The target is a bacterial ArsR family transcriptional regulator.

Target sequence: MTEAINKKDLKQSYKDSPTTAGIYLIANTQTGHKLLASAANAQGVLNRHLFELKFGQHRNKALQQAWNQYGEPAFEFTVLEKVKPDEQNVKAALEKLLETWQQKLRIAHEHSY

Starting minibinder sequence: SENARLWQILADELTKAMKIYVRENSSREPRDFFEWFKRTFSPVFRLMRKLFSSGAGPEATEKWLFEIMSSPFRAFVRANQ

Structure prediction before any mutation:
């Protein structure tokens, strides 16, 4: 039962650190709709999104509806950029990074989840 | 990818846990299932707590886990009445 769980995967997760903070993207490759956001733990929050979508419990109704319609293979989950390990003010760094990525991607409101 | 396979394993383990729980226990309260799951499927639970860390600490992660698992559990109970 639980013996199928890889012990390497069990050891990979540990306490939060500044090196996990970053900007992430969820993209529907069929429609071009995207969700761009920052998080104190970008991979952990992406993991939460994936779990919520797989169990039909995502709070973003448009995203959940698109997931149900287009299926998991249509979606890409990406950590776009992480805050540097030596950063002293992670919150300010995240705000600046998010602003930069918003300018780079220029996601139209109608294509935003 | 390897992450996609891991997620399928977690979903399968949760489904298995719900099947065992409703077969062997009479309570249908999500809290009772969740506390049983933490004890009975503890390696899976610990992996989930690590994978879903948000930066707000383990207690916040457990709260999120309880919330997200409650709805699938209720749906499972309805489907198996």
């Amino acid at each position: 039962m639980t013996e199928a769980i890889n012990k390497k995967d069990l050891k990979q997760s540990y306490k939060d650190s500044p090196t996990t903070a970053g900007i992430y993207l969820i993209a529907n490759t069929q429609t071009g709709h995207k969700l761009l956001a920052s998080a104190a733990n970008a991979q952990g929050v992406l993991n939460r999104h994936l779990f919520e979508l797989k169990f039909g419990q995502h709070r973003n109704k448009a995203l959940q509806q698109a997931w149900n319609q287009y299926g998991e293979p249509a979606f890409e989950f990406t950590v776009l950029e992480k805050v540097k390990p030596d950063e002293q003010n992670v919150k300010a760094a995240l705000e600046k990074l998010l602003e930069t990525w918003q300018q780079k991607l220029r996601i139209a409101h109608e294509h935003s989840y | 990818s390897e992450n996609a396979r891991l997620w399928q394993i977690l979903a399968d383990e949760l489904t298995k846990a719900m099947k065992i729980y409703v077969r062997e226990n009479s309570s249908r309260e999500p809290r009772d299932f969740f506390e049983w799951f933490k004890r009975t499927f503890s390696p899976v639970f610990r992996l989930m707590r690590k994978l879903f860390s948000s930066g707000a600490g383990p207690e916040a992660t457990e709260k999120w886990l309880f919330e997200i698992m409650s709805s699938p559990f209720r749906a499972f109970v309805r489907a198996n009445q």

Every gain, loss and neutral result described here, like every structure, is a computed estimate rather than a measurement.

Round 1 tries p.Thr61Tyr in the binder's fourth helix, and it is predicted to weaken binding greatly. Threonine only grazes target Arg48, and the much larger tyrosine does no more, while binder Leu14 gains contact with target Phe51. These contacts do not explain the loss. The starting sequence remains the best design so far.

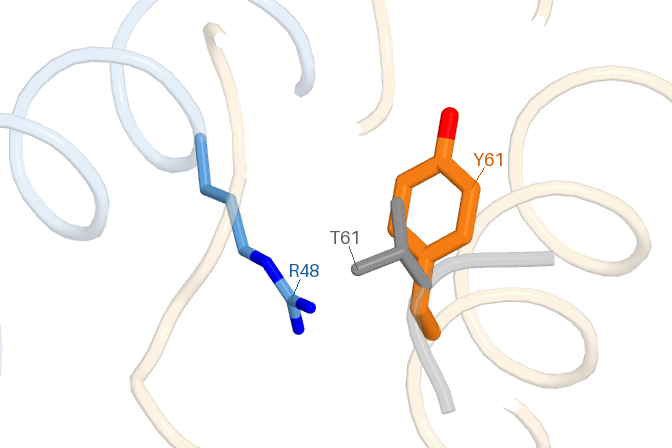
Substitution p.Thr61Tyr is shown beside target Arg48, with the old side chain gray, the new one orange and the target blue. The close-ups each come from a single predicted structure, whose polar contacts are dashed; the text goes by what most predictions agree on, which may be fewer bonds.

In round 2, p.Leu10Ala + p.Ser54Thr is predicted to strengthen binding. Position 10, in the first helix, has no lasting target contact as either residue. In the loop after the third helix, Ser54 only brushes the target, whereas threonine, with its extra methyl group, rests against target Val45 and Arg48. Elsewhere, binder Glu2 gains a hydrogen bond to target Ser13, and binder Asn3 meets target Gln43 and hydrogen-bonds to target Asn47. Neither substitution can be credited alone, and both are carried forward.

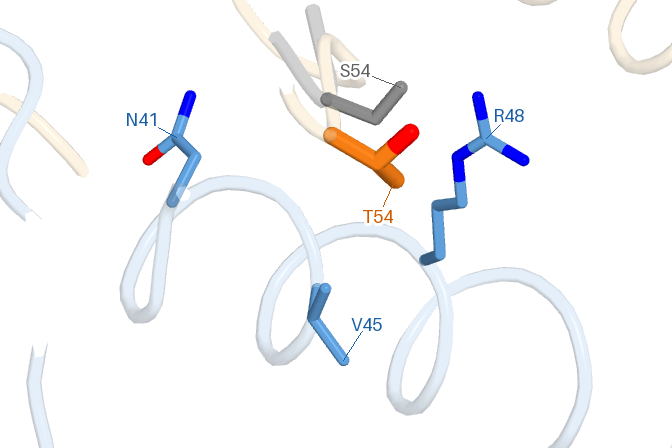
Substitution p.Ser54Thr is shown with target Asn41, Val45 and Arg48.

Round 3 introduces p.Trp7Val in the first helix, which is predicted to strengthen binding. Tryptophan lies against target Asn47, Leu50, Phe51 and Lys54 and hydrogen-bonds to the Asn47 backbone. Valine gives up that bond but touches the same residues. Binder Asn3, Gln8 and Ala11 gain contacts with target Asn47, Lys54 and Phe55, respectively, although binder Lys50 leaves target Thr19. The smaller side chain may let the helix settle closer, and Val7 is kept.

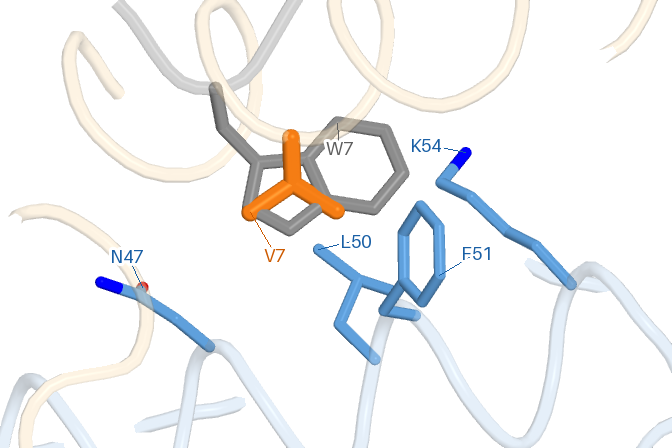
Target Asn47, Leu50, Phe51 and Lys54 are drawn around p.Trp7Val.

Round 4 combines p.Ser53Thr + p.Trp64Glu, and predicted binding stays about the same. Loop residue 53 keeps its backbone hydrogen bond to target Asn41. In the fourth helix, Trp64 covers target Arg48, Phe51 and Glu52 and hydrogen-bonds to Glu52, whereas glutamate forms a salt bridge with Arg48. Other contacts come and go, with binder Phe52 losing its backbone bond to that arginine. Charge pairing may offset the lost aromatic surface, but the pair is not kept.

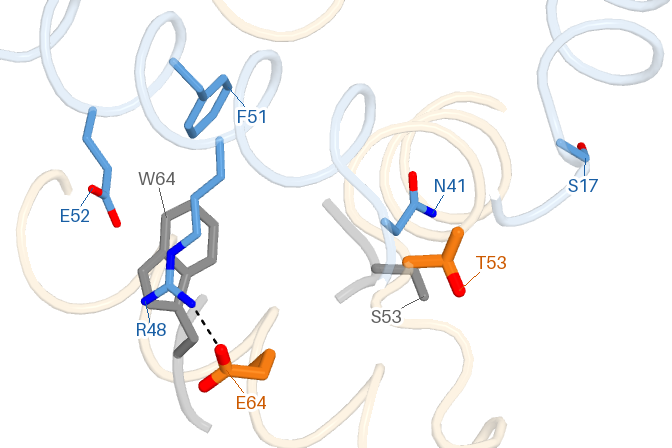
Substitutions p.Ser53Thr + p.Trp64Glu appear with target Asn41, Arg48, Phe51 and Glu52.

For round 5, p.Ser53Thr + p.Trp64Tyr is predicted to leave binding essentially unchanged. Residue 53 again holds target Asn41 through its backbone. Tyrosine, which like tryptophan is aromatic and can donate a hydrogen bond, preserves the interactions with target Arg48 and Glu52 but misses Phe51. Binder Leu51 also loses its packing against target Asn47. Ser53 and Trp64 stay.

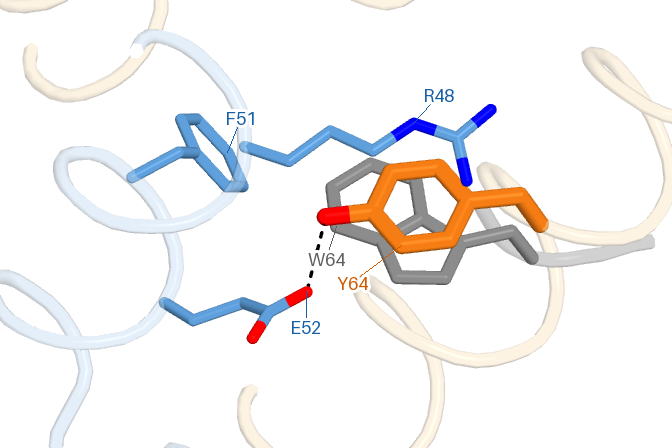
Substitution p.Trp64Tyr is shown with target Arg48, Phe51 and Glu52.

Round 6 tests p.Ala4Val near the start of the first helix, with a neutral predicted effect. Alanine scarcely reaches target Leu50, while valine sits against it. Although the two nonpolar side chains suit each other, the added contact appears to contribute little, and Ala4 remains.

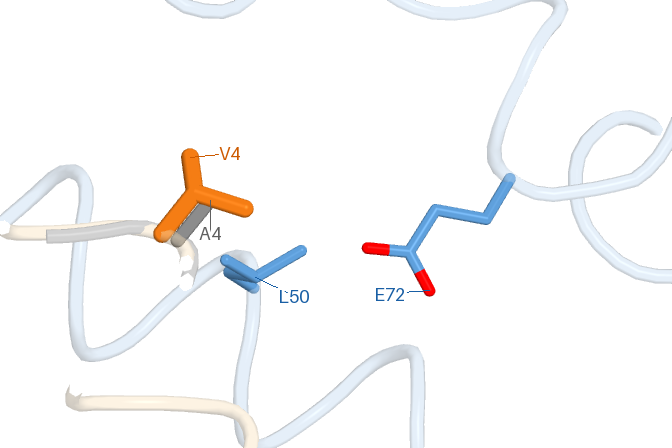
Target Leu50 and Glu72 are drawn beside p.Ala4Val.

In round 7, p.Asn3Asp + p.Ile68Thr is predicted to make little difference to binding. In the first helix, aspartate resembles asparagine in shape and keeps its contacts with target Gln43 and Asn47, including the hydrogen bond. In the fourth, Ile68 spans target Phe51, Glu52 and Gln57, but the smaller threonine retains only Phe51, suggesting that the other contacts matter less. Neither substitution is adopted.

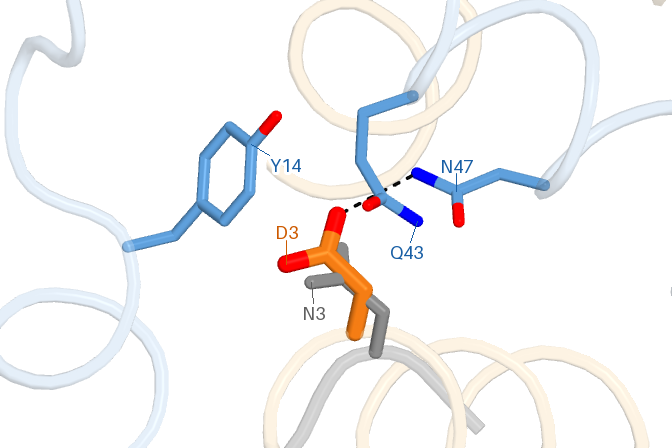
Substitution p.Asn3Asp appears with target Tyr14, Gln43 and Asn47.

Round 8 brings p.Ala4Met, which leaves predicted binding roughly level with the best design so far. The long, flexible methionine reaches target Leu50, which alanine only skims. Valine gives the same result, so covering this leucine from position 4 seems to offer little. Alanine is retained.

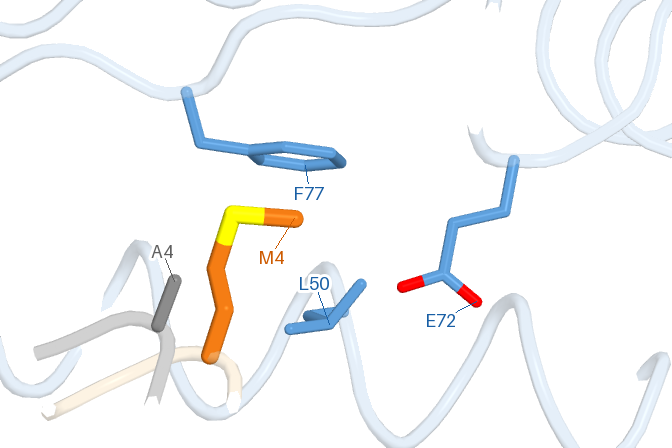
Substitution p.Ala4Met is shown with target Leu50, Glu72 and Phe77.

Round 9 pairs p.Leu14Phe + p.Thr54Asn, and binding is predicted to hold about steady. In the first helix, phenylalanine meets target Phe51 and Phe55 just as leucine does. Asn54 gives up threonine's contacts with target Val45 and Arg48 and merely brushes Asn41. Binder Ile68 gains contact with target Arg48, while binder Asn3, Leu51 and Phe52 lose some of their interactions. The substitutions could each be neutral or could cancel out, and both are set aside.

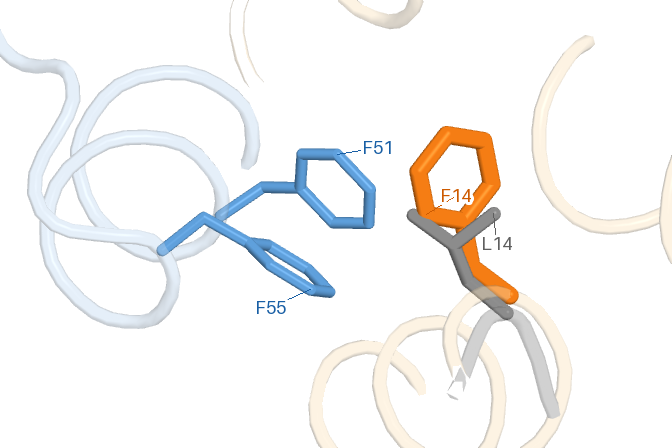
Target Phe51 and Phe55 are drawn next to p.Leu14Phe.

Round 10 applies p.Val7Arg + p.Phe52Ala, which is predicted to weaken binding sharply. The variant cannot be placed reliably on the target, so its contacts are unknown. Before the change, binder Val7 and the third helix's Phe52 both lie against target Asn47 and Phe51. Arginine would bring a positive charge near target Lys54, and alanine would remove a broad aromatic surface. Either or both could be responsible, and the pair is discarded.

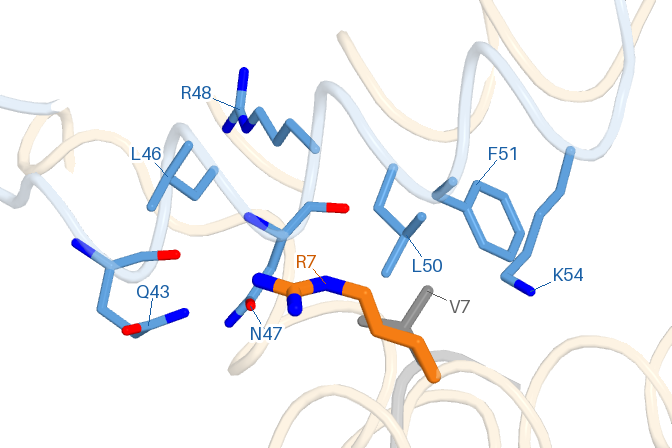
Substitution p.Val7Arg is laid onto the earlier design's pose, near target Asn47, Leu50, Phe51 and Lys54.

With p.Ala10Val + p.Ser53Ala in round 11, predicted binding hardly moves. Valine turns a glancing touch on target Phe51 into a steady contact. Ala53 lacks serine's hydroxyl yet still hydrogen-bonds to target Asn41, since the bond comes from the binder's backbone. That probably explains why serine, threonine and alanine all appear acceptable here. The best design so far is unchanged.

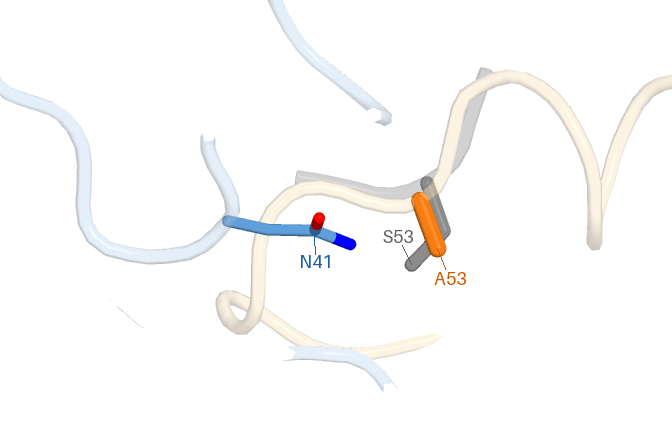
Substitution p.Ser53Ala is shown beside target Asn41.

Round 12 tries p.Thr54Ser + p.Pro72Ile, a combination that is predicted to strengthen binding. The restored Ser54 exchanges threonine's packing for a backbone-to-backbone hydrogen bond with target Asn41 and a hydrogen bond to target Arg48. In the fourth helix, Pro72 touches target Phe55 and Gln57, whereas isoleucine lies across Phe51 and Phe55. Binder Ile68 meanwhile loses target Gln57. Isoleucine offers the aromatic rings more nonpolar surface and fits within a helix more readily than proline, but its effect cannot be separated from that of serine. Both go forward.

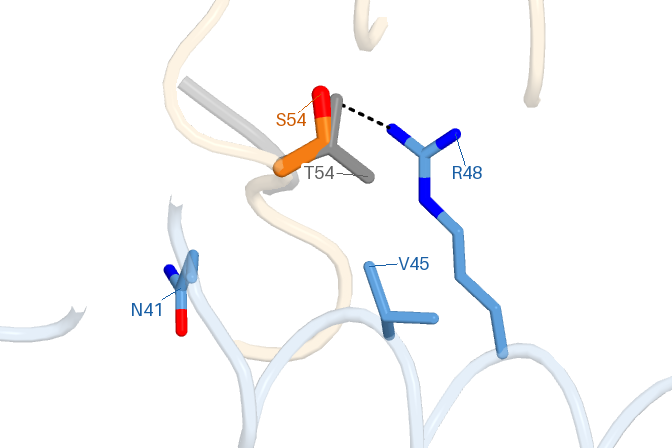
Target Asn41, Val45 and Arg48 are drawn around p.Thr54Ser.

In round 13, p.Lys16Glu + p.Lys50Val is predicted to leave binding much as it is. Reversing the charge at position 16, in the first helix, removes a salt bridge with target Glu3. In the third helix, Lys50 lies against target Tyr14, while valine touches target Leu10 instead. The salt bridge may be worth little, or the valine may compensate for it. Both lysines stay.

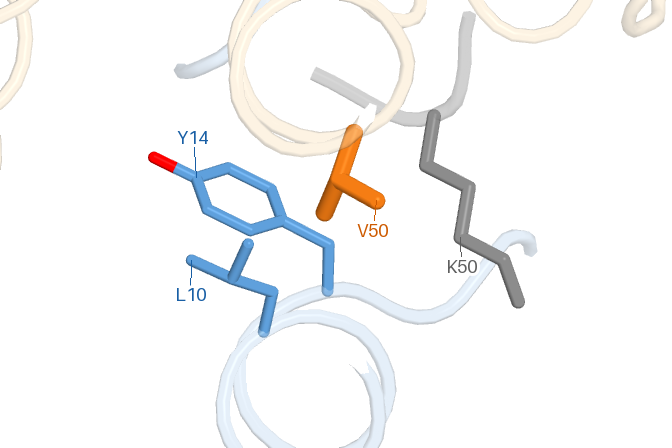
Substitution p.Lys50Val appears with target Leu10 and Tyr14.

Round 14 places p.Met48Val in the third helix, with no appreciable change in predicted binding. The shorter valine loses methionine's contact with target Phe51, and binder Ser54 loses its backbone bond with target Asn41. Other binder side chains surround Phe51, which may make methionine dispensable. With nothing gained, Met48 is retained.

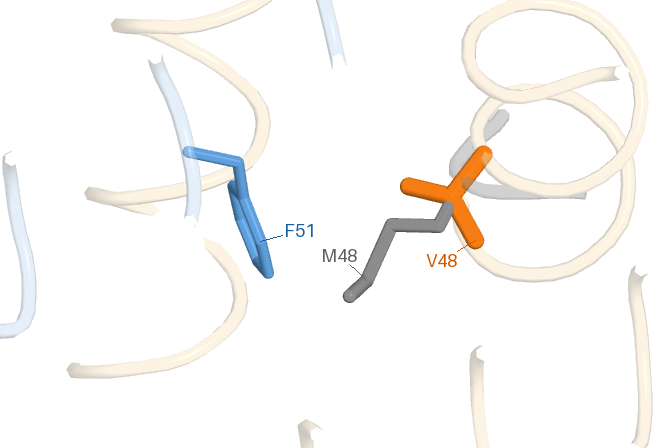
Substitution p.Met48Val is shown near target Phe51.

Round 15 tests p.Glu13Leu in the first helix, and the predicted effect on binding is about neutral. Glutamate rests against target Ile5, but leucine, despite being nonpolar, finds no lasting partner. This contact therefore seems minor, and the substitution is not taken up.

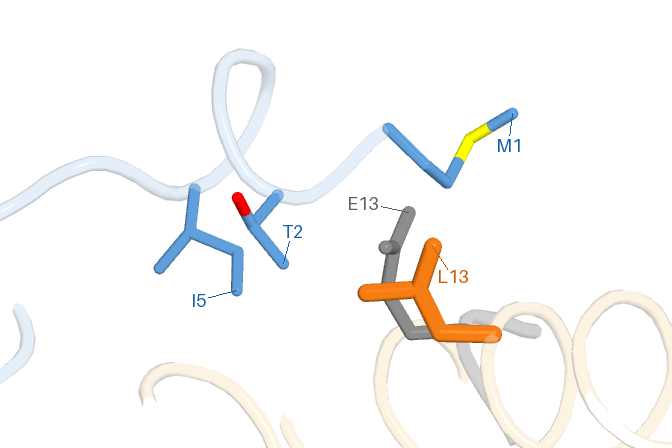
Target Met1, Thr2 and Ile5 are drawn with p.Glu13Leu.

In round 16, p.Thr15Leu + p.Pro43Tyr is predicted to keep binding at about the same level. Thr15, in the first helix, grazes target Phe55, and Pro43, in the third, skims target Lys7 and Leu10. Neither larger replacement makes a steady contact, although binder Ile68 regains target Gln57. Both positions appear peripheral, and the pair is dropped.

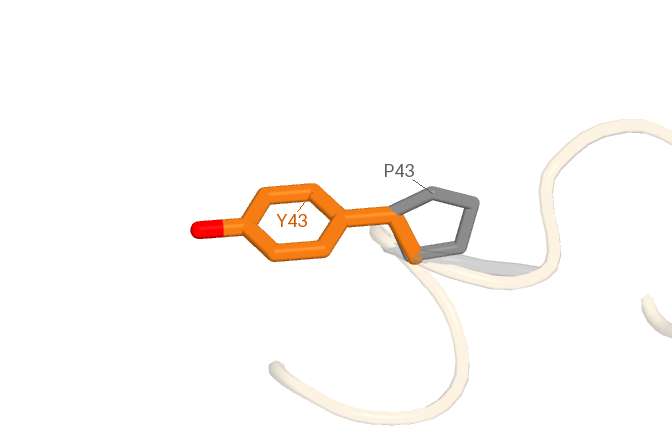
Substitution p.Pro43Tyr is shown with the old binder laid onto the new pose and no target residue close enough to draw.

The best design overall comes from round 12 and differs from the start by p.Trp7Val + p.Leu10Ala + p.Pro72Ile, position 54 having returned to serine. Together, these substitutions are predicted to strengthen binding greatly, and the interface is modelled with confidence.

Final minibinder sequence: SENARLVQIAADELTKAMKIYVRENSSREPRDFFEWFKRTFSPVFRLMRKLFSSGAGPEATEKWLFEIMSSIFRAFVRANQ

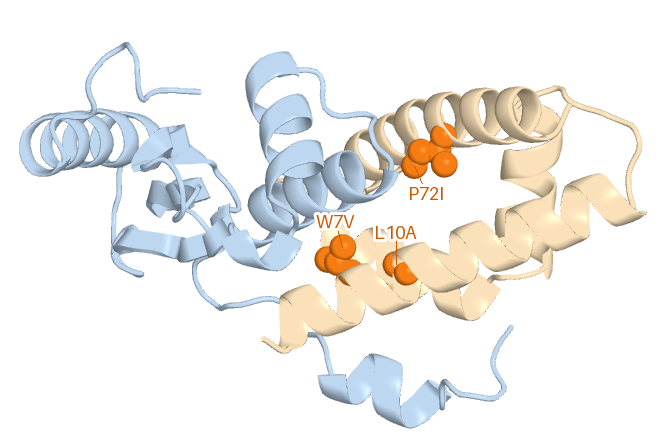
The whole final complex is shown with the target pale blue, the binder pale orange and the side chains that differ from the start as orange spheres.

For this target, the predictions favor a binder that covers the helical face from target Asn47 to Phe55 with well-fitted nonpolar side chains. Binder Val7, Ala11, Leu14, Phe52, Ile68 and Ile72 gather around target Phe51 and Phe55. Compact valine is preferred to tryptophan at position 7, the only gain traced to a single substitution. Small Ala10 and nonpolar Ile72 belong to favored combinations but are untested alone.

Polar contacts border this patch in the model. Binder Asn3, Gln8 and Ser71 hydrogen-bond to target Asn47, Lys54 and Gln57, respectively, and small residues at binder positions 53 and 54 engage target Asn41 and Arg48, largely through the backbone. Binder position 64 appears to accept either a hydrogen-bonding aromatic residue or an acidic partner for target Arg48.

The predictions argue against tyrosine at binder position 61, and against combining arginine at 7 with alanine at 52. They also show no benefit from extra bulk at the margins, at position 4 or at 15 and 43 together, so they favor a close fit around the target's phenylalanines over simply adding larger side chains.